# Mutating a nanobody against Penicillium RNase III

The target was RNase III from Penicillium, possibly a single domain of it.

Target sequence: MSYPPGEEIPYTFEDESLRDEALEAASAFSKPEGNKRLALIGDAVLRLILYMHGYVRGWSTEQMSDLQSKIVGTNVNLVLVGFHRGLDRVIRPNPAQNYVQERLMATTMEAIIGAVYLDSGEDIVVTRQFIVDLGLLPDLPE

Starting nanobody (both chains numbered sequentially, with no antibody scheme): DVQLQASGGGSVQAGGSLRLSCVASQNLDDFFLMGWYRQVPGSQRERVALIHEDKTVYAGSVEGRFTISRDNAKNSIYLQMNNLKPEDSAVYYCRASNDGEYWGQGTQVTVSS

Predicted starting complex, target first:
């Protein structure tokens, strides 16, 4: 099921400049790093949330690593979820490109997570709920 | 050297069906993501459908009408297009990606009222 315009990101930012930065691809002309700095934060936060998910459930380290690989390991899951949300409608790609590449979609998904984390006041609980609302964590039995 | 060959385009009346095919020069398991894009003159390419293993994603404008599928034995992906509308008229491109990015040559789909 597709999401209508304006519903791509299920979170309301207090600081809209974080949202704008998260949606910007790196560009040689004006945005040399684009959303990459936010993506580093988002990658770390997402991996922490996934590890905590398994830890509180008593999973083995192998089970915890398997979840990491499924959600973030090859970027494919991030890319598919991002396209399903319709993020390609709101991302600003490098002007030299005429569509949103998978690598940019994956980076942007992480950047949005990083932006939510910062905007929420570094609130891991809010950020976890955002990741659930985004559709990145499929429903699993507890 | 990866090559993608798209085919199956044509002219059809509204409400009709077409099936596009895209044959890769190598095993489909070598790619992370494959799919179909379309473009009308003067516009950017629009994502139509993506597939990875059993997971699929569709543009909202085609959801419920188009179905993407793959056949590893034939190194092929397909786009079954049902209930076609004039706004589906475009050049359709097959795409695949891994470390690189590969595009097929387009195949024209024309839907008349």
């Amino acid at each position: 099921m597709s999401y209508p315009p304006g519903e791509e990101i299920p979170y309301t930012f207090e600081d809209e400049s974080l949202r704008d930065e998260a949606l910007e691809a790196a560009s040689a002309f004006s945005k040399p790093e684009g959303n990459k700095r936010l993506a580093l934060i988002g990658d770390a936060v997402l991996r922490l949330i996934l590890y905590m998910h398994g830890y509180v459930r008593g999973w083995s380290t192998e089970q915890m690593s398997d979840l990491q690989s499924k959600i973030v390991g090859t970027n494919v899951n991030l890319v598919l979820v991002g396209f399903h949300r319709g993020l390609d409608r709101v991302i600003r790609p490098n002007p030299a490109q005429n569509y949103v590449q998978e690598r940019l979609m994956a980076t942007t998904m992480e950047a949005i997570i990083g932006a939510v984390y910062l905007d929420s006041g570094e609130d891991i609980v809010v950020t976890r709920q955002f990741i659930v609302d985004l559709g990145l964590l499929p429903d699993l039995p507890e | 050297d990866v090559q993608l060959q798209a085919s199956g385009g044509g002219s059809v009346q509204a409400g009709g069906s077409l099936r596009l095919s895209c044959v890769a020069s190598q095993n489909l398991d070598d790619f992370f993501l494959m799919g179909w894009y379309r473009q009308v003159p003067g516009s950017q390419r629009e994502r139509v459908a993506l597939i990875h293993e059993d997971k699929t994603v569709y543009a909202g404008s085609v959801e419920g009408r188009f179905t993407i599928s793959r056949d590893n034995a034939k190194n092929s992906i397909y786009l079954q297009m049902n209930n076609l509308k004039p706004e589906d008229s475009a050049v359709y491109y097959c795409r695949a990606s891994n470390d690189g990015e590969y595009w097929g040559q387009g195949t024209q789909v024309t839907v008349s009222s």

All structures and binding effects here were computed rather than measured, and they may be mistaken.

1. The K55V form of the nanobody was predicted to grip the target about as tightly as the starting design. Lys55, in CDR2, lay against the target's Leu80, and valine kept that contact. A leucine can pack against either the hydrocarbon stem of a lysine or a short branched side chain, so the positive charge probably added little here. The starting design remained the parent sequence, the one from which the next mutant was made.

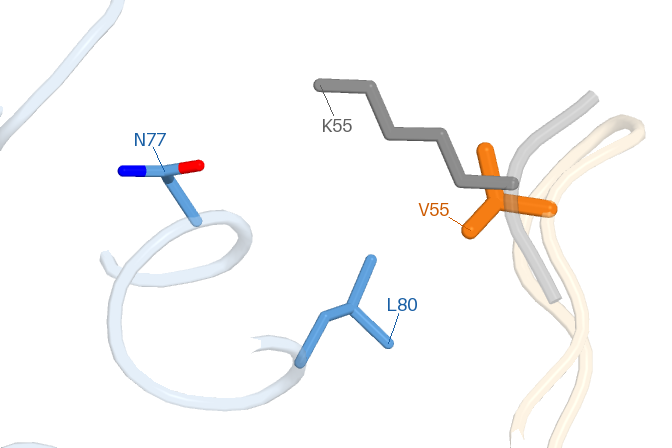
K55V is shown with the old side chain in gray, the new one in orange, and target residues Asn77 and Leu80 in blue. Each close-up shows one of several predicted models, with close polar atoms joined by dashes; only those that persist from model to model count as bonds in the text.

2. Under L50P, predicted binding was worse. Leu50 in CDR2 had rested on Phe83, an aromatic residue in a target helix. Proline only grazed Phe83 and Leu80, and the nanobody's Lys55 also lost its contact with Leu80. Proline probably lacked the reach to cover the ring, and its constrained backbone may have disturbed its neighbors. Leu50 was retained.

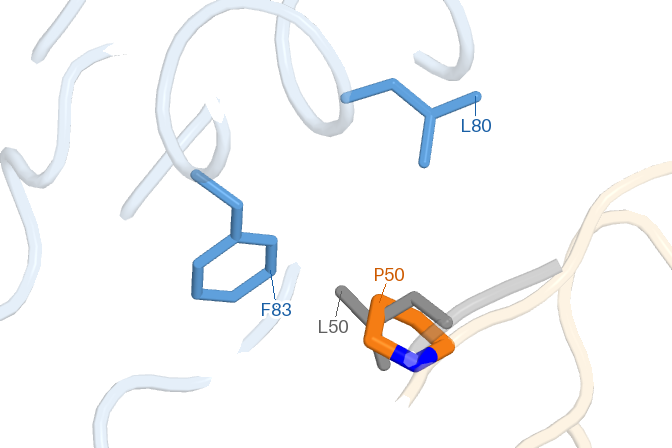
L50P is shown beside target residues Leu80 and Phe83.

3. When R95Y and S97N were introduced together, modelled binding weakened. Both CDR3 positions faced Glu102 of the target, Arg95 through a salt bridge and Ser97 through a hydrogen bond. Tyr95 and Asn97 each hydrogen-bonded to that glutamate, and Asn97 also packed against it, but the salt bridge was gone. Neutral donors may have been a poor substitute for a positive charge, although neither mutation was tested alone. The pair was dropped.

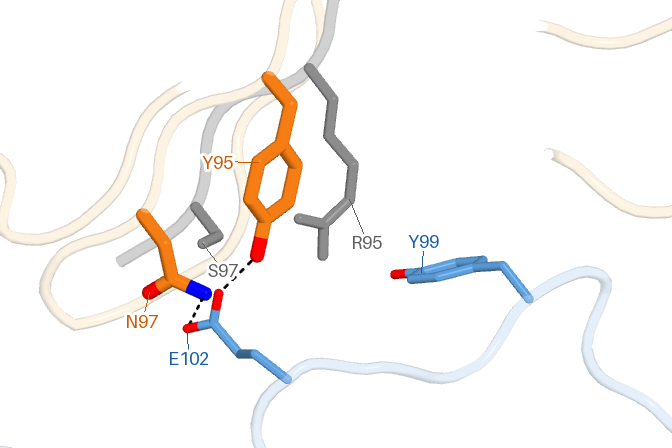
R95Y and S97N are shown with target residues Tyr99 and Glu102.

4. E101L yielded a nanobody expected to hold the target less firmly than the parent sequence did. Glu101 in CDR3 had both touched the target's Tyr99 and hydrogen-bonded to it. Leucine preserved the packing, but its side chain could not accept a hydrogen bond. This suggested that the polar interaction was useful and that hydrophobic contact with the tyrosine did not replace it. Glu101 stayed.

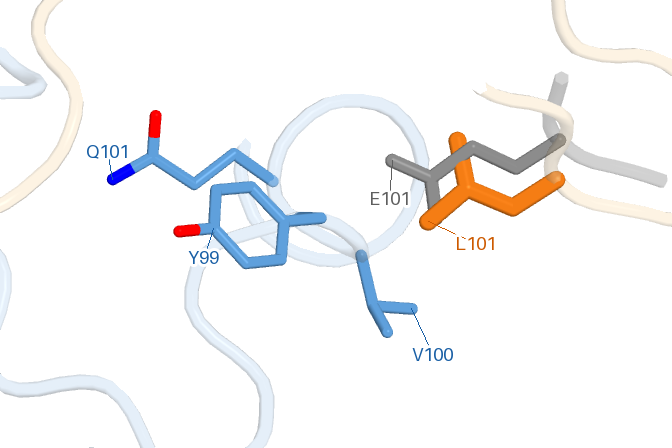
E101L is shown near target residues Tyr99, Val100 and Gln101.

5. The mutant carrying S97W and D99N fell far short of the parent sequence in predicted binding. In the parent, Ser97 hydrogen-bonded to the target's Glu102, while the nanobody's Asp99 had no consistent partner on the target. The mutant could not be placed reliably, so its contacts were unknown. A bulky tryptophan in place of a small serine could have crowded the interface, but an effect of D99N could not be excluded. Neither was kept.

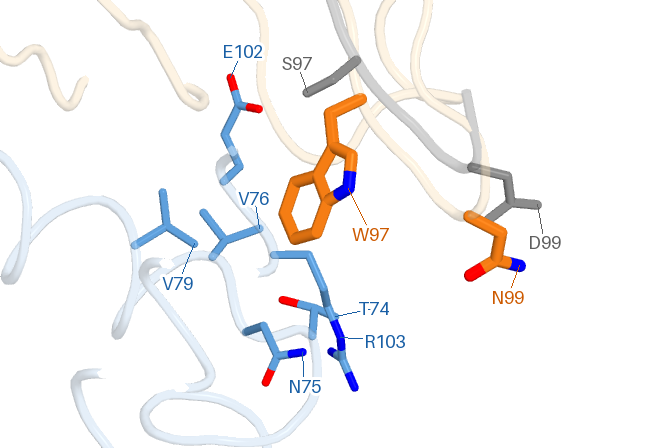
S97W and D99N are shown with target residues including Val76, Val79, Glu102 and Arg103.

6. The H52L form was predicted to grip the target more tightly. His52 in CDR2 had touched the target's Val76, whereas leucine settled against Val79 and Leu80. An aliphatic side chain plausibly suited this hydrophobic stretch of helix, given the nanobody residues then surrounding it. The gain came even though the nanobody's Val57 lost contact with the target's His84. This mutant became the parent sequence.

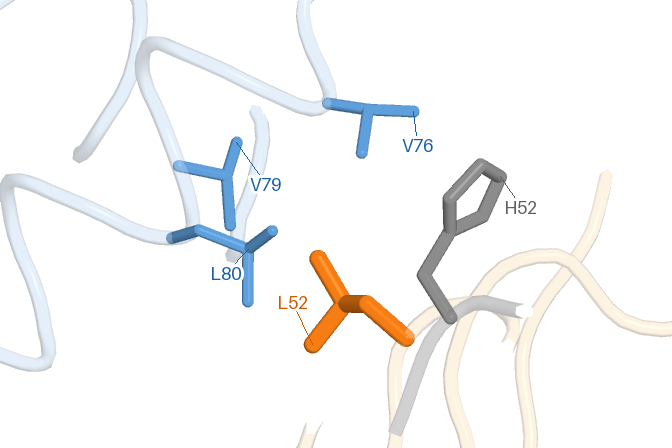
H52L is shown against target residues Val76, Val79 and Leu80.

7. With F32E and D99Y, computed binding was much worse. Phe32 in CDR1 had been lying against the target's Val76 and Glu102, but glutamate only brushed Val76. Tyr99, like the aspartate it replaced, found no stable contact. Elsewhere, the nanobody's Arg45 lost a backbone hydrogen bond with the target's Asn98, while Val57 regained the target's His84. Lost packing and a negative charge near Glu102 offered a likely explanation, though the two mutations were not separated. Both were discarded.

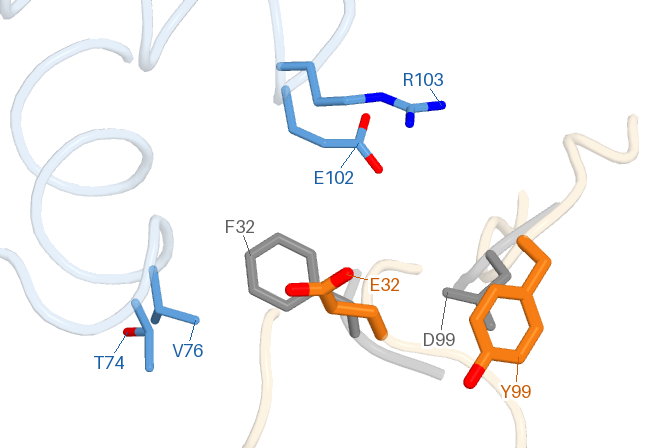
F32E and D99Y are shown with target residues Thr74, Val76, Glu102 and Arg103.

8. When L50F and S97D were introduced, predicted binding weakened sharply. The parent's Leu50 packed against the target's Phe83, and its Ser97 hydrogen-bonded to the target's Glu102, but no dependable arrangement emerged for the mutant. Aspartate might have repelled Glu102, and phenylalanine might have been too large for the space beside Phe83. Either or both could have caused the loss, and the parent sequence was unchanged.

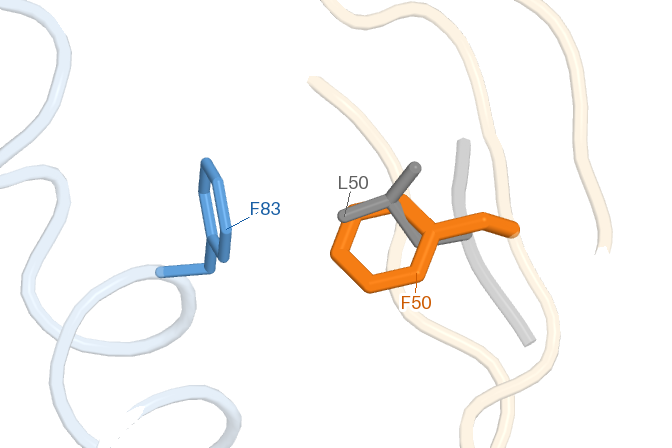
L50F is shown next to target residue Phe83.

9. L50Y with V57T gave a nanobody expected to hold the target far less firmly. Leu50 and Val57, both in CDR2, had shared the target's Phe83 as a packing partner. The mutant's position on the target was too uncertain to read contacts from. Each mutation brought a hydroxyl group to a nonpolar contact, and tyrosine also added bulk, so the cost may have come from burying polar groups or from crowding. Neither was carried forward.

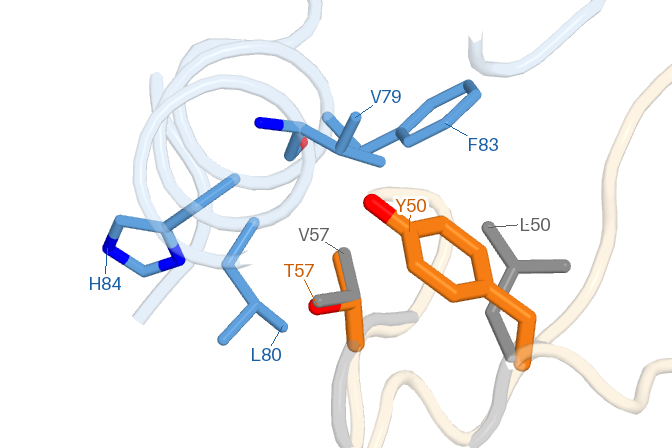
L50Y and V57T are laid onto the parent's pose, with target residues Val79, Leu80, Phe83 and His84.

10. The mutant combining L50R and V57E greatly underperformed the parent sequence in the predictions. The same hydrophobic partners of the target's Phe83 were now replaced by charged residues, and again no trustworthy complex was obtained. Stripping water from a charged group is costly, and a phenyl ring probably offered too little in return. The parent sequence stayed as it was.

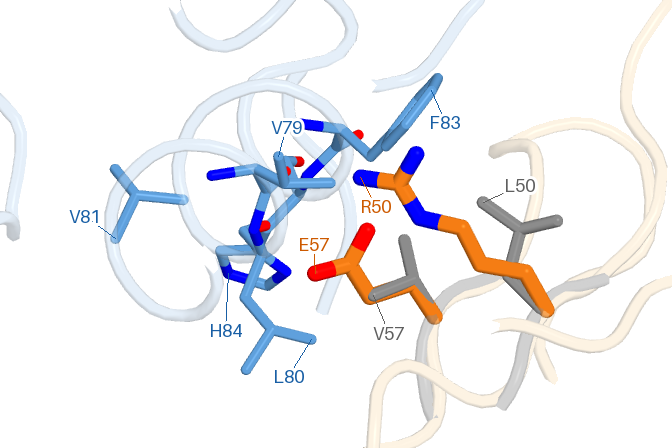
L50R and V57E are laid onto the parent's pose, with target residues including Leu80, Phe83 and His84.

11. The form bearing L33I and V57P was predicted to grip the target more tightly. Ile33 in CDR1 packed against the target's Glu102, as leucine had. Pro57 kept valine's contact with the target's Phe83 and also reached Leu80, so its compact, nonpolar ring may have fitted this helix well. Other contacts shifted too. The nanobody's Tyr37 gained a hydrogen bond to the backbone of the target's Val100, and its Gln44 and Leu52 picked up the target's Pro93 and Val76, respectively. Meanwhile, its Arg45 stopped packing against the target's Asn98, and its Glu101 lost a hydrogen bond to the target's Gln101. The benefit could not be assigned to either mutation alone, and both entered the parent sequence.

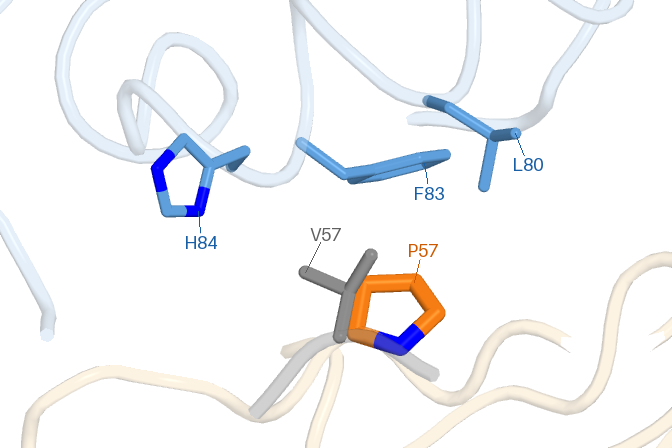
V57P is shown with target residues Leu80, Phe83 and His84.

12. Under L52H, which restored the original histidine, modelled binding was better. Leu52 had touched the target's Val76, Val79 and Leu80, and histidine kept Val76 and Leu80. The nanobody's Ile33 now packed against all of these residues, although its Tyr37 lost the bond to the target's Val100 and its Glu53 lost contact with Val76. Leucine had been favored in mutant 6, so the preference at position 52 apparently depended on its surroundings. With Ile33 and Pro57 present, histidine may have allowed Ile33 to cover the hydrophobic patch. This mutant became the parent sequence.

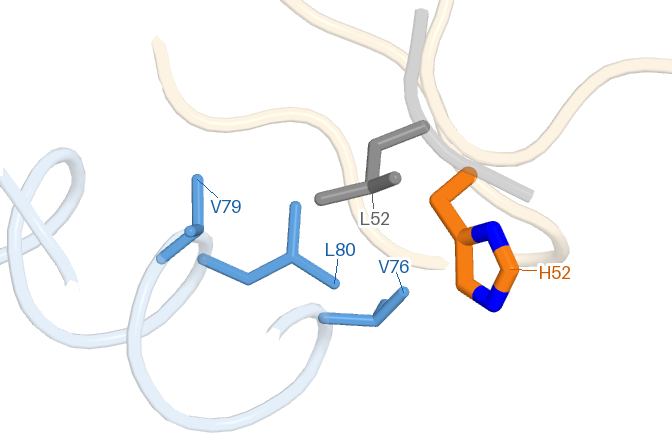
L52H is shown against target residues Val76, Val79 and Leu80.

13. When R95I and E101V were introduced, computed binding dropped steeply. Arg95 had packed against the target's Glu102 and formed a salt bridge with it, while Glu101 had hydrogen-bonded to the target's Tyr99. The mutant had no reliable placement. Neither isoleucine nor valine could supply those polar interactions, which probably left CDR3 poorly matched to this part of the target. Both mutations were set aside.

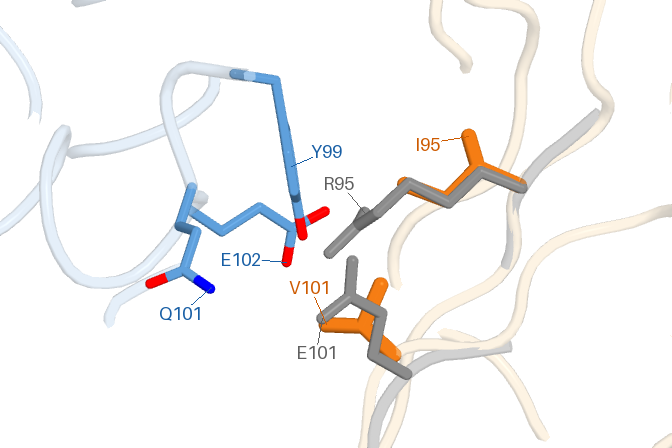
R95I and E101V are laid onto the parent's pose, with target residues Tyr99, Gln101 and Glu102.

14. R95Y with E101H yielded a nanobody predicted to hold the target much less firmly than the parent sequence did. Tyr95 packed against the target's Tyr99 and Glu102 and hydrogen-bonded to the latter. His101 also bonded to Glu102, in place of the bond that Glu101 had made to Tyr99. The mutant thus remained in close contact but lacked the salt bridge. As in mutant 3, hydrogen bonds seemed unable to replace the charge pair, though the change at position 101 may also have contributed. The pair was not kept.

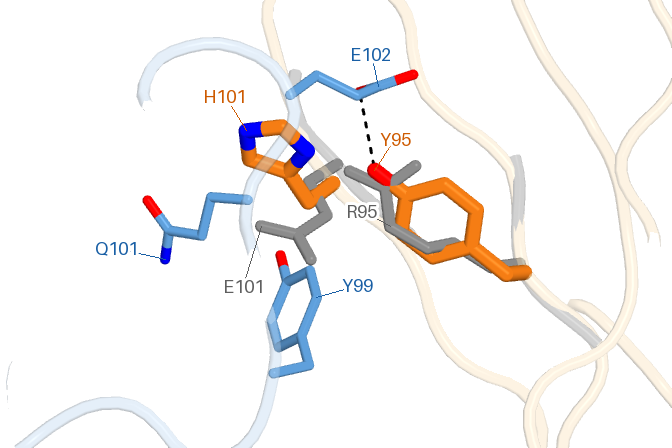
R95Y and E101H are shown with target residues Tyr99, Gln101 and Glu102.

15. The mutant carrying F32R and R95K outperformed the parent sequence in predicted binding. Arg32 kept phenylalanine's contact with the target's Val76 and extended to Thr74. Lys95 preserved the salt bridge to the target's Glu102, though without arginine's packing. The nanobody's Tyr37 lost contact with the target's Tyr99, and its Glu101 came close to the like-charged Glu102. Arg32's longer reach and added positive charge may have outweighed these costs, but the contribution of each mutation was not isolated. Both were kept.

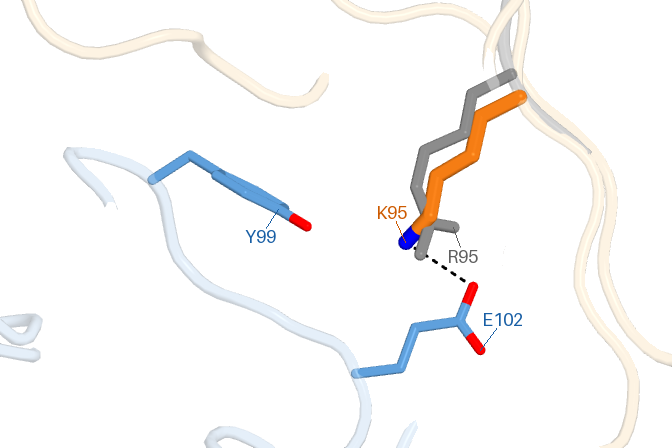
R95K is shown with target residues Tyr99 and Glu102.

Mutant 15 was the best design overall and was predicted to bind far better than the starting nanobody, with a confidently modelled interface. It differed from the start by F32R, L33I, V57P and R95K.

Final sequence: DVQLQASGGGSVQAGGSLRLSCVASQNLDDFRIMGWYRQVPGSQRERVALIHEDKTPYAGSVEGRFTISRDNAKNSIYLQMNNLKPEDSAVYYCKASNDGEYWGQGTQVTVSS

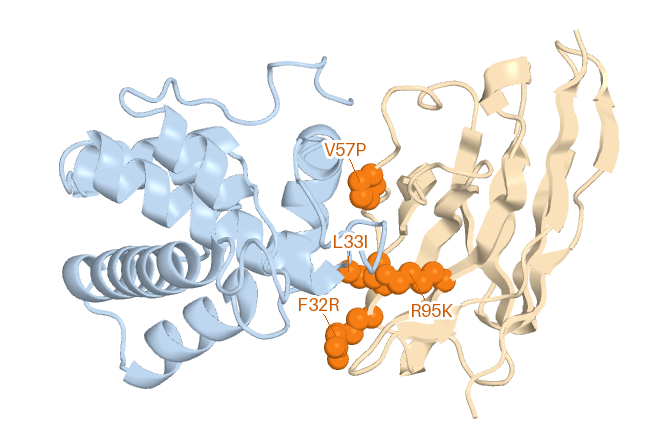
The whole final complex is shown with the target in pale blue, the nanobody in pale orange, and the side chains that differ from the start as orange spheres.

The predictions favored a binder that covered the target's helical patch of Val76, Val79, Leu80 and Phe83 with mostly nonpolar side chains of moderate size. The nanobody's Ile33, Leu50 and Pro57 filled this role together with His52, whose advantage over leucine depended on the surrounding sequence. Position 55 accepted lysine or valine. At position 32, the favored designs had a large side chain that reached the target's Val76.

Around the target's Glu102 and Tyr99, the predictions favored polar partners in CDR3: a positive charge at 95, a small hydrogen-bond donor such as serine at 97, and glutamate at 101. Framework residues also took part, although they were never mutated. Arg47 met the target's Phe83 and Asp88, Gln44 and Arg45 its Asn98, Glu63 its N-terminus, and Trp103 its Tyr99.

The clearest changes to avoid were proline at 50 and leucine at 101, each of which lowered predicted binding alone. On the less direct evidence of paired mutations, the predictions also disfavored aromatic or charged residues at 50, polar or charged ones at 57, glutamate at 32, larger or acidic residues at 97, and loss of the positive charge at 95.